The starting design is an antibody Fv modelled against a bacterial RNA 2',3'-cyclic phosphodiesterase, which it meets mainly through the VH loops, with support from VL CDR-L2 and CDR-L3. Every effect on binding described here comes from a computed assessment of a predicted structure, and nothing has been measured.

Target sequence: MYKVEEVAALRSFLAVELSREIEEGIRRIQEKLKRRVEGVRWLRPEGIHLTLKFLGEIDPDRIEEIVDKAQQAVKGIGPFEIRIKGGGGFPNTKNPRVIWLGVEDQGGLLRELQARVEKGLEELGFKREERDYTPHLTLGRLRTGRGKGGVAQAIKDMGDSDLGAMKIREIVLFQSQLKPSGAEYTKLRTIPLEDRGNPPARDQRDRG

Starting design: VH: QVQLQQSGTELKKPGASVKISCKATGYFFDDYFMEWIKQRPGHGLEWIGEIDPESPSTNYNENFKGKATFTANTSSNTVYMQLSSLTSEDSAVYYCARGYFPTFTLYWGQGTLVTVSA VL: DIVMTQSQKFMSTSVGDRVSVTCKASQNIDDALAWYQEKPGQSPKTLIYSASKRESGVPDRFTGSASGTDFTLTITNVQSEDLAEYFCQQYYSARLTFGGGTKLEIK

Modelled complex:
Amino acid sequence: MYKVEEVAALRSFLAVELSREIEEGIRRIQEKLKRRVEGVRWLRPEGIHLTLKFLGEIDPDRIEEIVDKAQQAVKGIGPFEIRIKGGGGFPNTKNPRVIWLGVEDQGGLLRELQARVEKGLEELGFKREERDYTPHLTLGRLRTGRGKGGVAQAIKDMGDSDLGAMKIREIVLFQSQLKPSGAEYTKLRTIPLEDRGNPPARDQRDRG
Amino acid sequence: QVQLQQSGTELKKPGASVKISCKATGYFFDDYFMEWIKQRPGHGLEWIGEIDPESPSTNYNENFKGKATFTANTSSNTVYMQLSSLTSEDSAVYYCARGYFPTFTLYWGQGTLVTVSA
Amino acid sequence: DIVMTQSQKFMSTSVGDRVSVTCKASQNIDDALAWYQEKPGQSPKTLIYSASKRESGVPDRFTGSASGTDFTLTITNVQSEDLAEYFCQQYYSARLTFGGGTKLEIK
């Protein structure tokens, strides 16, 4: 047999999926922006993730070791909430290249989880990102940084948005594949957070 | 880790064309623009333009329209820049570079020397 | 175009000194400014982004600051390995522009 089965590398990353409610909120914001802004490649809401760690193109044989490290990273962190609020344009609202929404991480558990993921995957040779983790959701990318009249105000109006809270119960190892219609995402593995929560204070237990 | 590996040094005659490759690893290739920058001794750095490898779409510095052409191959994570109708003014080191959101700073390739001489 | 001006092309200093490299933007660019180090025979490397934030792995003796459209890269306790060319870059607009560079010589 001349033909061999090639093990294709998998373009992969660890991320948090958005709730359906947040996805719908994003869709509404994008529809409003589409009426005021041109020249944007908008991301589909179902393809928008809260990325924790980019892994690059990996050999499928490495999936199990990556999952093992992700499972270790979530230990001791139970499900928690984040809030999708605020937003802007990068590098600025006048000449944006990226249109984004902000994430509030009260309590710092998302930042803690991301830091643990970085540390665990560094042990497998994935270089650690040392910059401060600033969670955000990319809504779209402008092809040219052209500021048209009204673009700055449209992004500023979006920046007052509050899409509400969502609960993080798991992280996901995704594969990303570029198609003519845009990137498509496949879940390779789901890593649930432990359902432990914070231990209650002793006096809270006494009220009981 | 971001790595940009460029093709090697080129020696060309006036009027020829050259195609420089830039292979990217360590990040989502289709999520970032790739920039091309010219460096001549005594003339500083000039931005040639950029390519969004996903769409693909290109944006050229007006001074390089008709001179430079960008293409991308997403299956190999490689962008290309072709320079046409070479003159001695095109002798330079050419860099590919990628920005990193949420900042737009550059991660540079190692550079490709193009020398144009009769 | 947004013109980035580094008025000093050469600077000479000694190990242990403090040196400041300056860059002026022709218009307001907020904090959308980066500083790069290009050592001989090497490609440029990011030192500072967002005008004042250090890239991962960059020693804290490198600091960036801004006042209006005037940007400064300060190197304290200069080391022999700091022999390099330093240049600024604005990314306020998609049409990126660079300062002309400042070569730092170590005596």

Numbering runs sequentially along each chain. Binder residues are marked VH or VL, and all others belong to the target.

In the starting model, VH F28 rests on the target's strand residues F13 and F54. Acidic residues form salt bridges with target arginines: VH D30 with R11, VH E50 with R97, and VH D52 and E54 with R41. In CDR-H3, VH F101 lies against target F90, V98, W100 and H136, and VH F104 also meets F90. The target's loop residue R131 is surrounded by VH Y100, T103, T105 and Y107 and by VL Y49 and E55. Each variant is built on the baseline, the best design up to that point, and compared with it.

VH F28I + VH T105V is predicted to destabilize the complex, so the baseline stays. In CDR-H1, the smaller isoleucine keeps target F54 but loses F13. In CDR-H3, valine still lies against target R131 but lacks the hydroxyl for threonine's hydrogen bond, and the bond from VH T103 disappears too. New polar contacts elsewhere apparently do not compensate, and either mutation could be responsible.

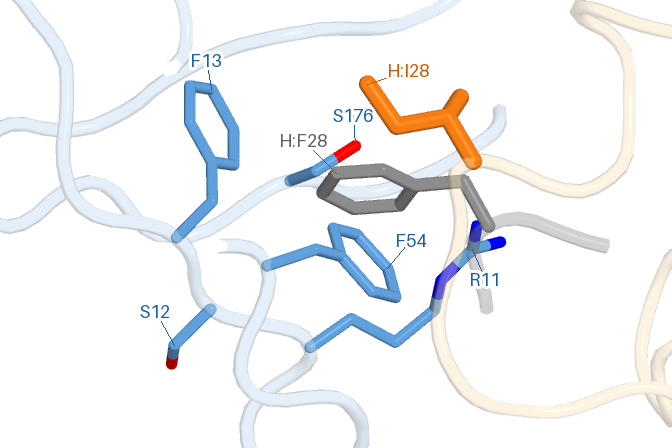
VH F28I near target F13 and F54, with the old side chain in gray, the new one in orange and target residues in blue. Only one of the repeated predictions is pictured each time, with dashes for its possible hydrogen bonds; the text follows the consensus of the predictions, so the two can differ.

VH S55D + VH F104Y comes out ahead in the prediction and becomes the baseline. The CDR-H2 serine has no steady contact, whereas aspartate forms a salt bridge with target R143. In CDR-H3, phenylalanine's contact with target F90 gives way to a tyrosine that lies against R97 and hydrogen bonds to it. The pose shifts: VH E35 gains a salt bridge to R97, while VH F101 leaves target W100 and H136. Both new side chains suit arginine partners, though their contributions cannot be separated from each other or from the shift.

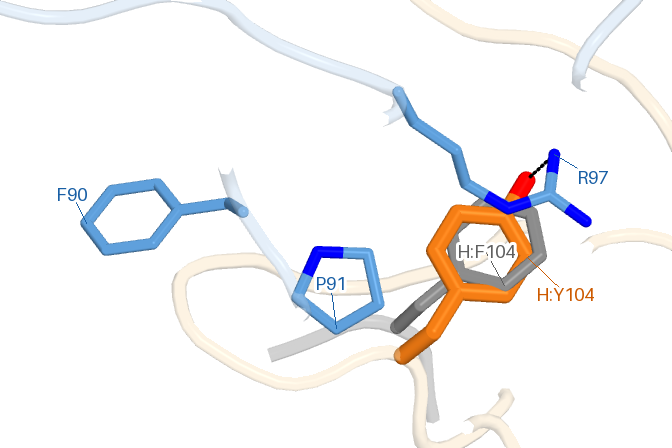
VH F104Y with target F90, P91 and R97.

VH D31E + VH F101I is predicted to stabilize the complex, and both mutations are carried forward. In CDR-H1, the longer glutamate keeps the salt bridge that aspartate makes with target R141 in the baseline, but here loses the backbone hydrogen bond. In CDR-H3, isoleucine retains target F90 and V98 and gives up R97. A branched aliphatic side chain seems adequate for this hydrophobic patch, but no contact is added, so the contacts leave the gain unexplained.

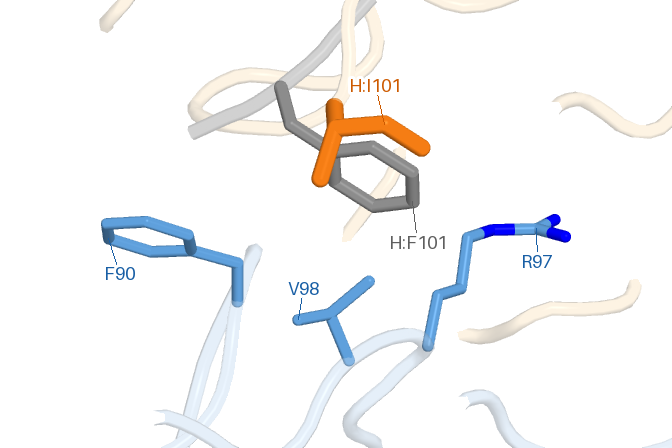
VH F101I with target F90, R97 and V98.

With VH G99A + VH Y100V, the design falls behind in the prediction and is set aside. Neither glycine nor alanine at this CDR-H3 position has a steady target contact, and valine lies against target R131 as tyrosine does. Elsewhere, VH I101 loses target V98 and VH E50 loses a hydrogen bond to T144, although VH T103 regains one to R131. The cost may be indirect, since both replacements restrict the loop's backbone.

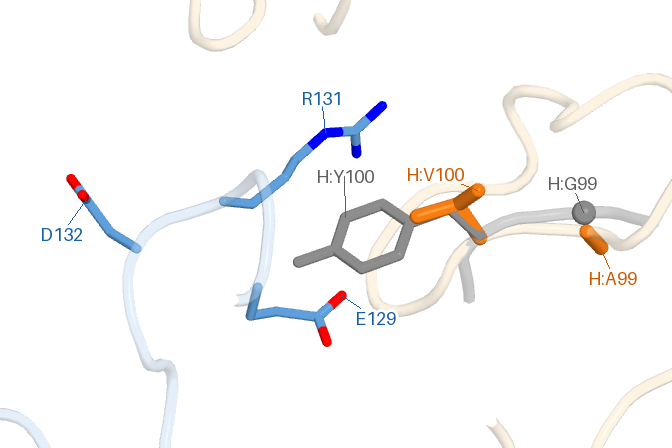
VH Y100V + VH G99A with target E129, R131 and D132.

The prediction puts VH F28D + VH Y100V behind the baseline, which is retained. In that baseline, the VH F28 ring spans target R11, S12, F13, F54 and S176. Aspartate forms a salt bridge with R11 but otherwise keeps only F54, plausibly a poor exchange on a partly aromatic surface. Valine only grazes target R131, and VH I101 again loses V98. Because VH Y100V is shared with the preceding variant, the loss cannot be assigned to the aspartate alone.

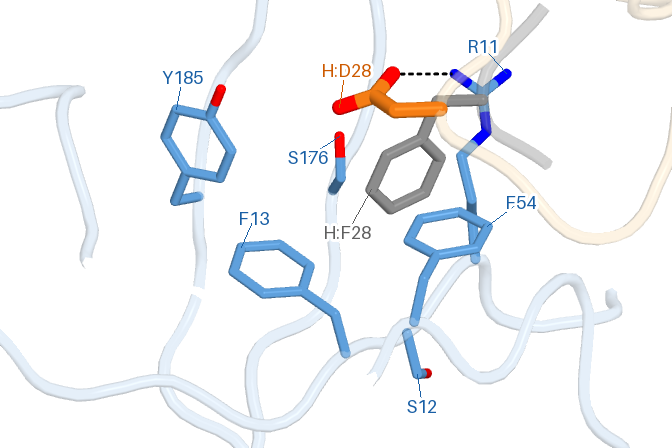
VH F28D with target R11, S12, F13, F54 and S176.

VH F28Y + VH Y100W is expected to destabilize the complex and is not kept. Tyrosine preserves the phenylalanine's contacts except target S12, and tryptophan adds target E129 to the contact with R131. These small differences do not explain the result. The added hydroxyl or the bulkier ring may fit poorly.

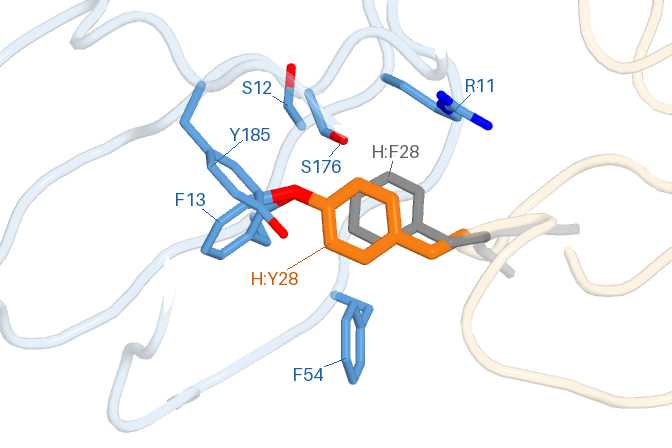
VH F28Y with target R11, S12, F13, F54 and S176.

VH E54A + VL A32N moves ahead in the prediction, giving a new baseline. In CDR-H2, alanine gives up the salt bridge to target R41 and hardly reaches it. In CDR-L1, asparagine hydrogen bonds to the target's loop residue N92, where alanine has no steady contact, and VH T103 recovers its bond to R131. The glutamate may be dispensable because VH D52 also pairs with R41, while the new amide suits a polar loop. Neither mutation is tested alone.

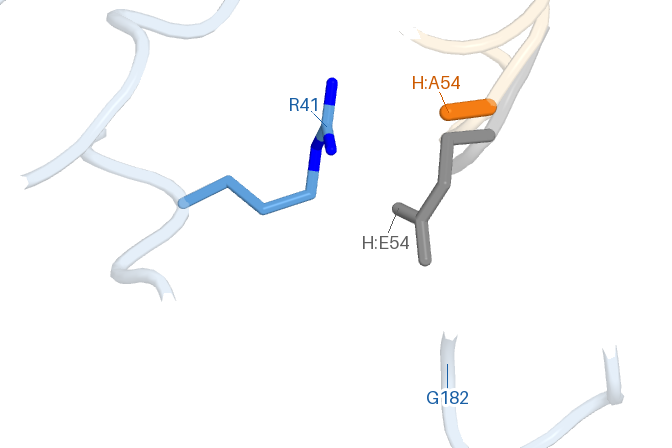
VH E54A with target R41 and G182.

VL Y49M + VL A94I leaves the predicted stability about the same, and the baseline stands. Methionine at the framework position largely loses tyrosine's contact with target R131. In CDR-L3, isoleucine keeps the backbone hydrogen bond to target R97 and lies against that residue instead of R146. New hydrogen bonds from VH N59 to target T144 and from VH Y107 to E129 may offset losses around R131, E130 and N92.

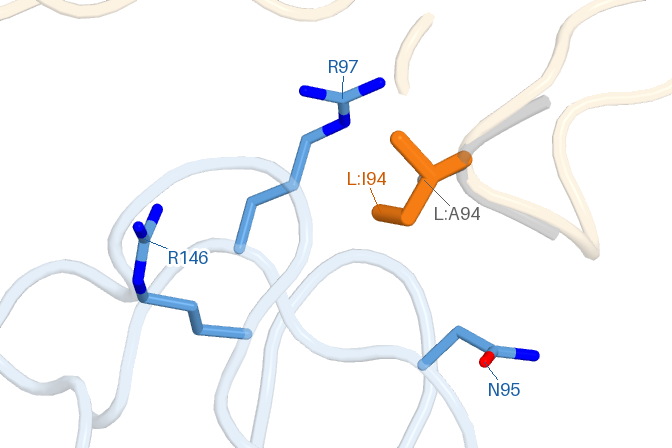
VL A94I with target N95, R97 and R146.

For VH S57D + VL L96Y, the prediction is a less stable complex, so neither is adopted. The CDR-H2 aspartate only skims target R143 and T144, adding charge without a salt bridge. In CDR-L3, tyrosine hydrogen bonds to target R97, which leucine hardly reaches, but VH Y104 and the VL A94 backbone lose their own bonds to it. This suggests that the newcomer displaces existing partners at a crowded arginine.

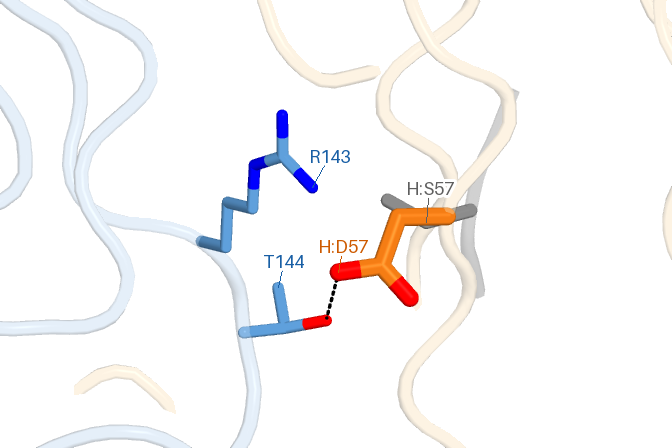
VH S57D with target R143 and T144.

VH Y100G + VL Y92F comes out level in the prediction and is not carried forward. Glycine nearly abandons target R131, which suggests that the VH Y100 ring is not essential. In CDR-L3, phenylalanine reproduces tyrosine's backbone hydrogen bonds to target N92 and N95 and its contact with N92 and K94. None of these requires the hydroxyl.

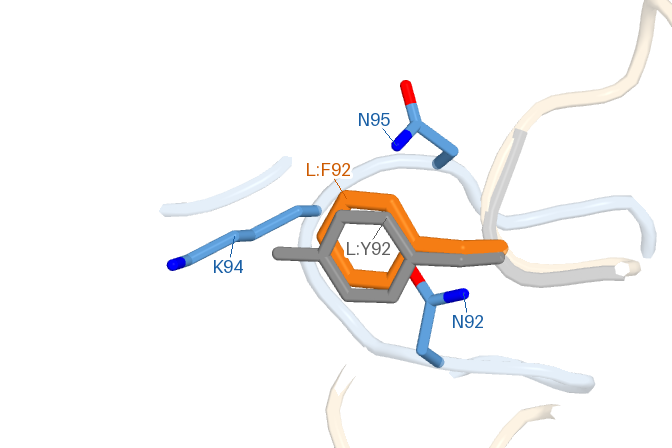
VL Y92F with target N92, K94 and N95.

VH Y100N + VL Y49L makes little predicted difference, leaving the baseline in place. Asparagine stays against target R131 and adds a hydrogen bond, while leucine in the VL framework loses contact with the target. VH T103 drops its bond to R131 and VH Y107 moves in against it. The arginine appears to exchange partners without a net benefit.

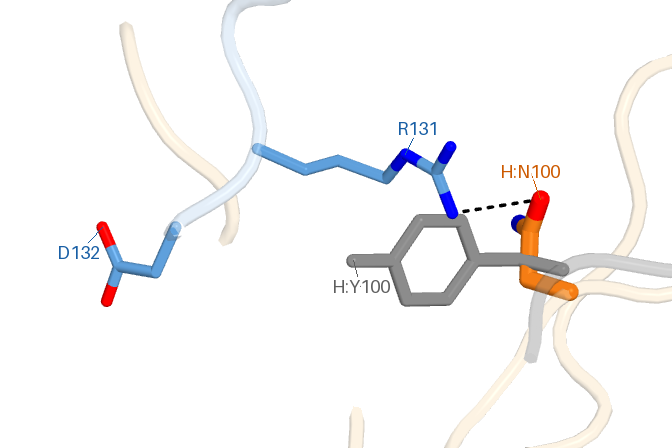
VH Y100N with target R131 and D132.

VH T58Q + VH Y100Q is neither ahead nor behind in the prediction, so the baseline holds. In CDR-H2, glutamine loses threonine's backbone hydrogen bond to target T144, and the CDR-H3 glutamine only brushes R131. Neither lost contact seems to contribute much.

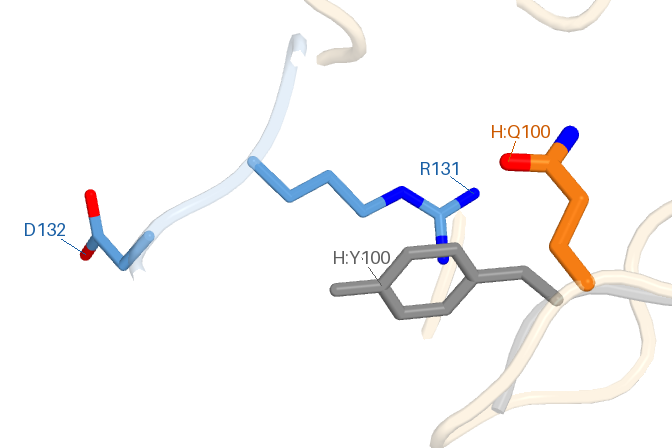
VH Y100Q with target R131 and D132.

Predicted stability is essentially unchanged by VH F33P + VH P102F, and the pair is left out. In CDR-H1, proline gives up the ring's contacts with target R143 and T144 and only just reaches R97. In CDR-H3, phenylalanine keeps target F90 and extends to T134 and H136. Contact gained in one loop may balance contact lost in the other.

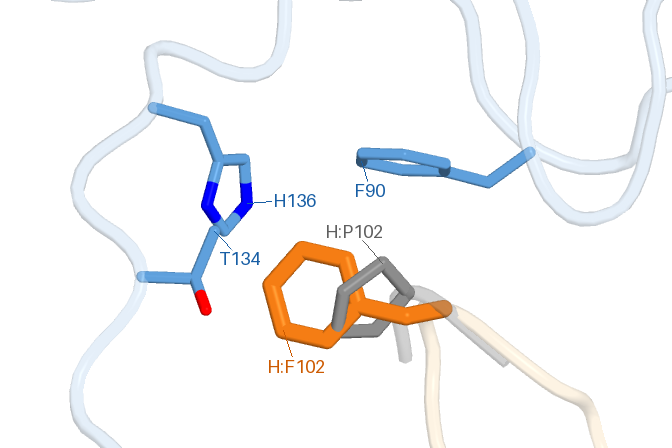
VH P102F with target F90, T134 and H136.

VH G26N + VL S56R draws level with the baseline in the prediction and does not replace it. In CDR-H1, a glancing contact with target F54 becomes equally marginal ones with L55 and G56. In CDR-L2, arginine lies against target E130 as serine does, but forms no salt bridge despite the opposite charge.

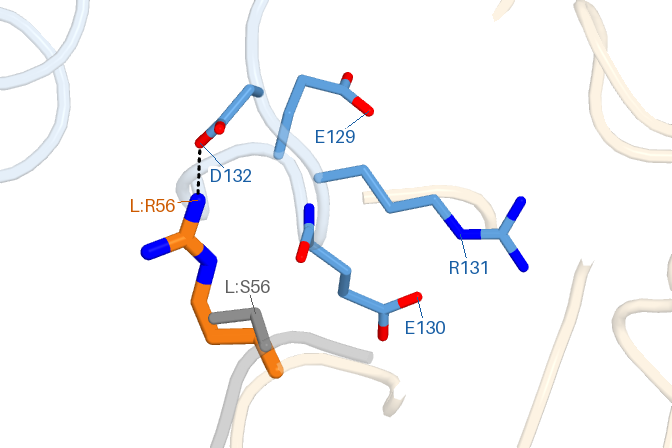
VL S56R with target E129, E130, R131 and D132.

The best design overall carries VH D31E + VH E54A + VH S55D + VH F101I + VH F104Y + VL A32N. It comes out far ahead of the start in the prediction, with a confidently modelled interface.

Final design: VH: QVQLQQSGTELKKPGASVKISCKATGYFFDEYFMEWIKQRPGHGLEWIGEIDPADPSTNYNENFKGKATFTANTSSNTVYMQLSSLTSEDSAVYYCARGYIPTYTLYWGQGTLVTVSA VL: DIVMTQSQKFMSTSVGDRVSVTCKASQNIDDNLAWYQEKPGQSPKTLIYSASKRESGVPDRFTGSASGTDFTLTITNVQSEDLAEYFCQQYYSARLTFGGGTKLEIK

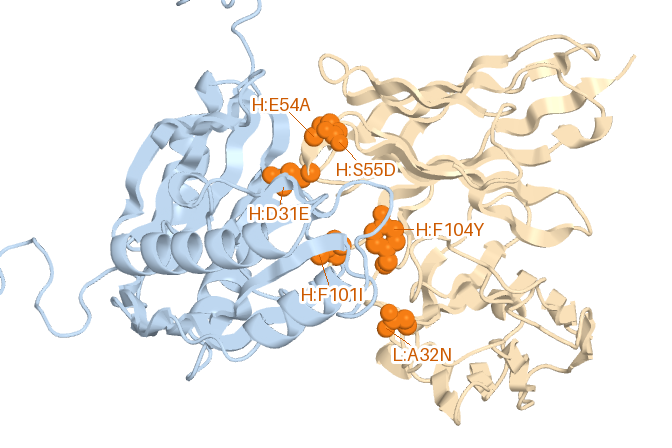
The whole final complex, with the target in pale blue, the binder in pale orange and side chains that differ from the start as orange spheres.

Against this arginine-rich surface, the predictions favor acidic side chains placed where they can pair: VH D30 with target R11, VH E31 with R141, VH D52 with R41, VH D55 with R143, VH E35 and E50 with R97, and VL E55 with R131. They also favor hydrogen-bonding side chains, with VH Y104 at target R97, VH T103 and T105 at R131, and VL N32 at N92. The hydrophobic patches are best served by phenylalanine at VH 28, over target F13 and F54, and a nonpolar residue such as isoleucine at VH 101, over F90 and V98.

Because the mutations come in pairs, these preferences are inferences. VH 100 accepts glycine, asparagine or glutamine in the combinations tried, while valine and tryptophan appear only in variants that fall behind. The predictions argue against replacing VH F28, combining changes that stiffen the start of CDR-H3, or crowding the existing partners of target R97, and they show no benefit from added charges that find no salt bridge.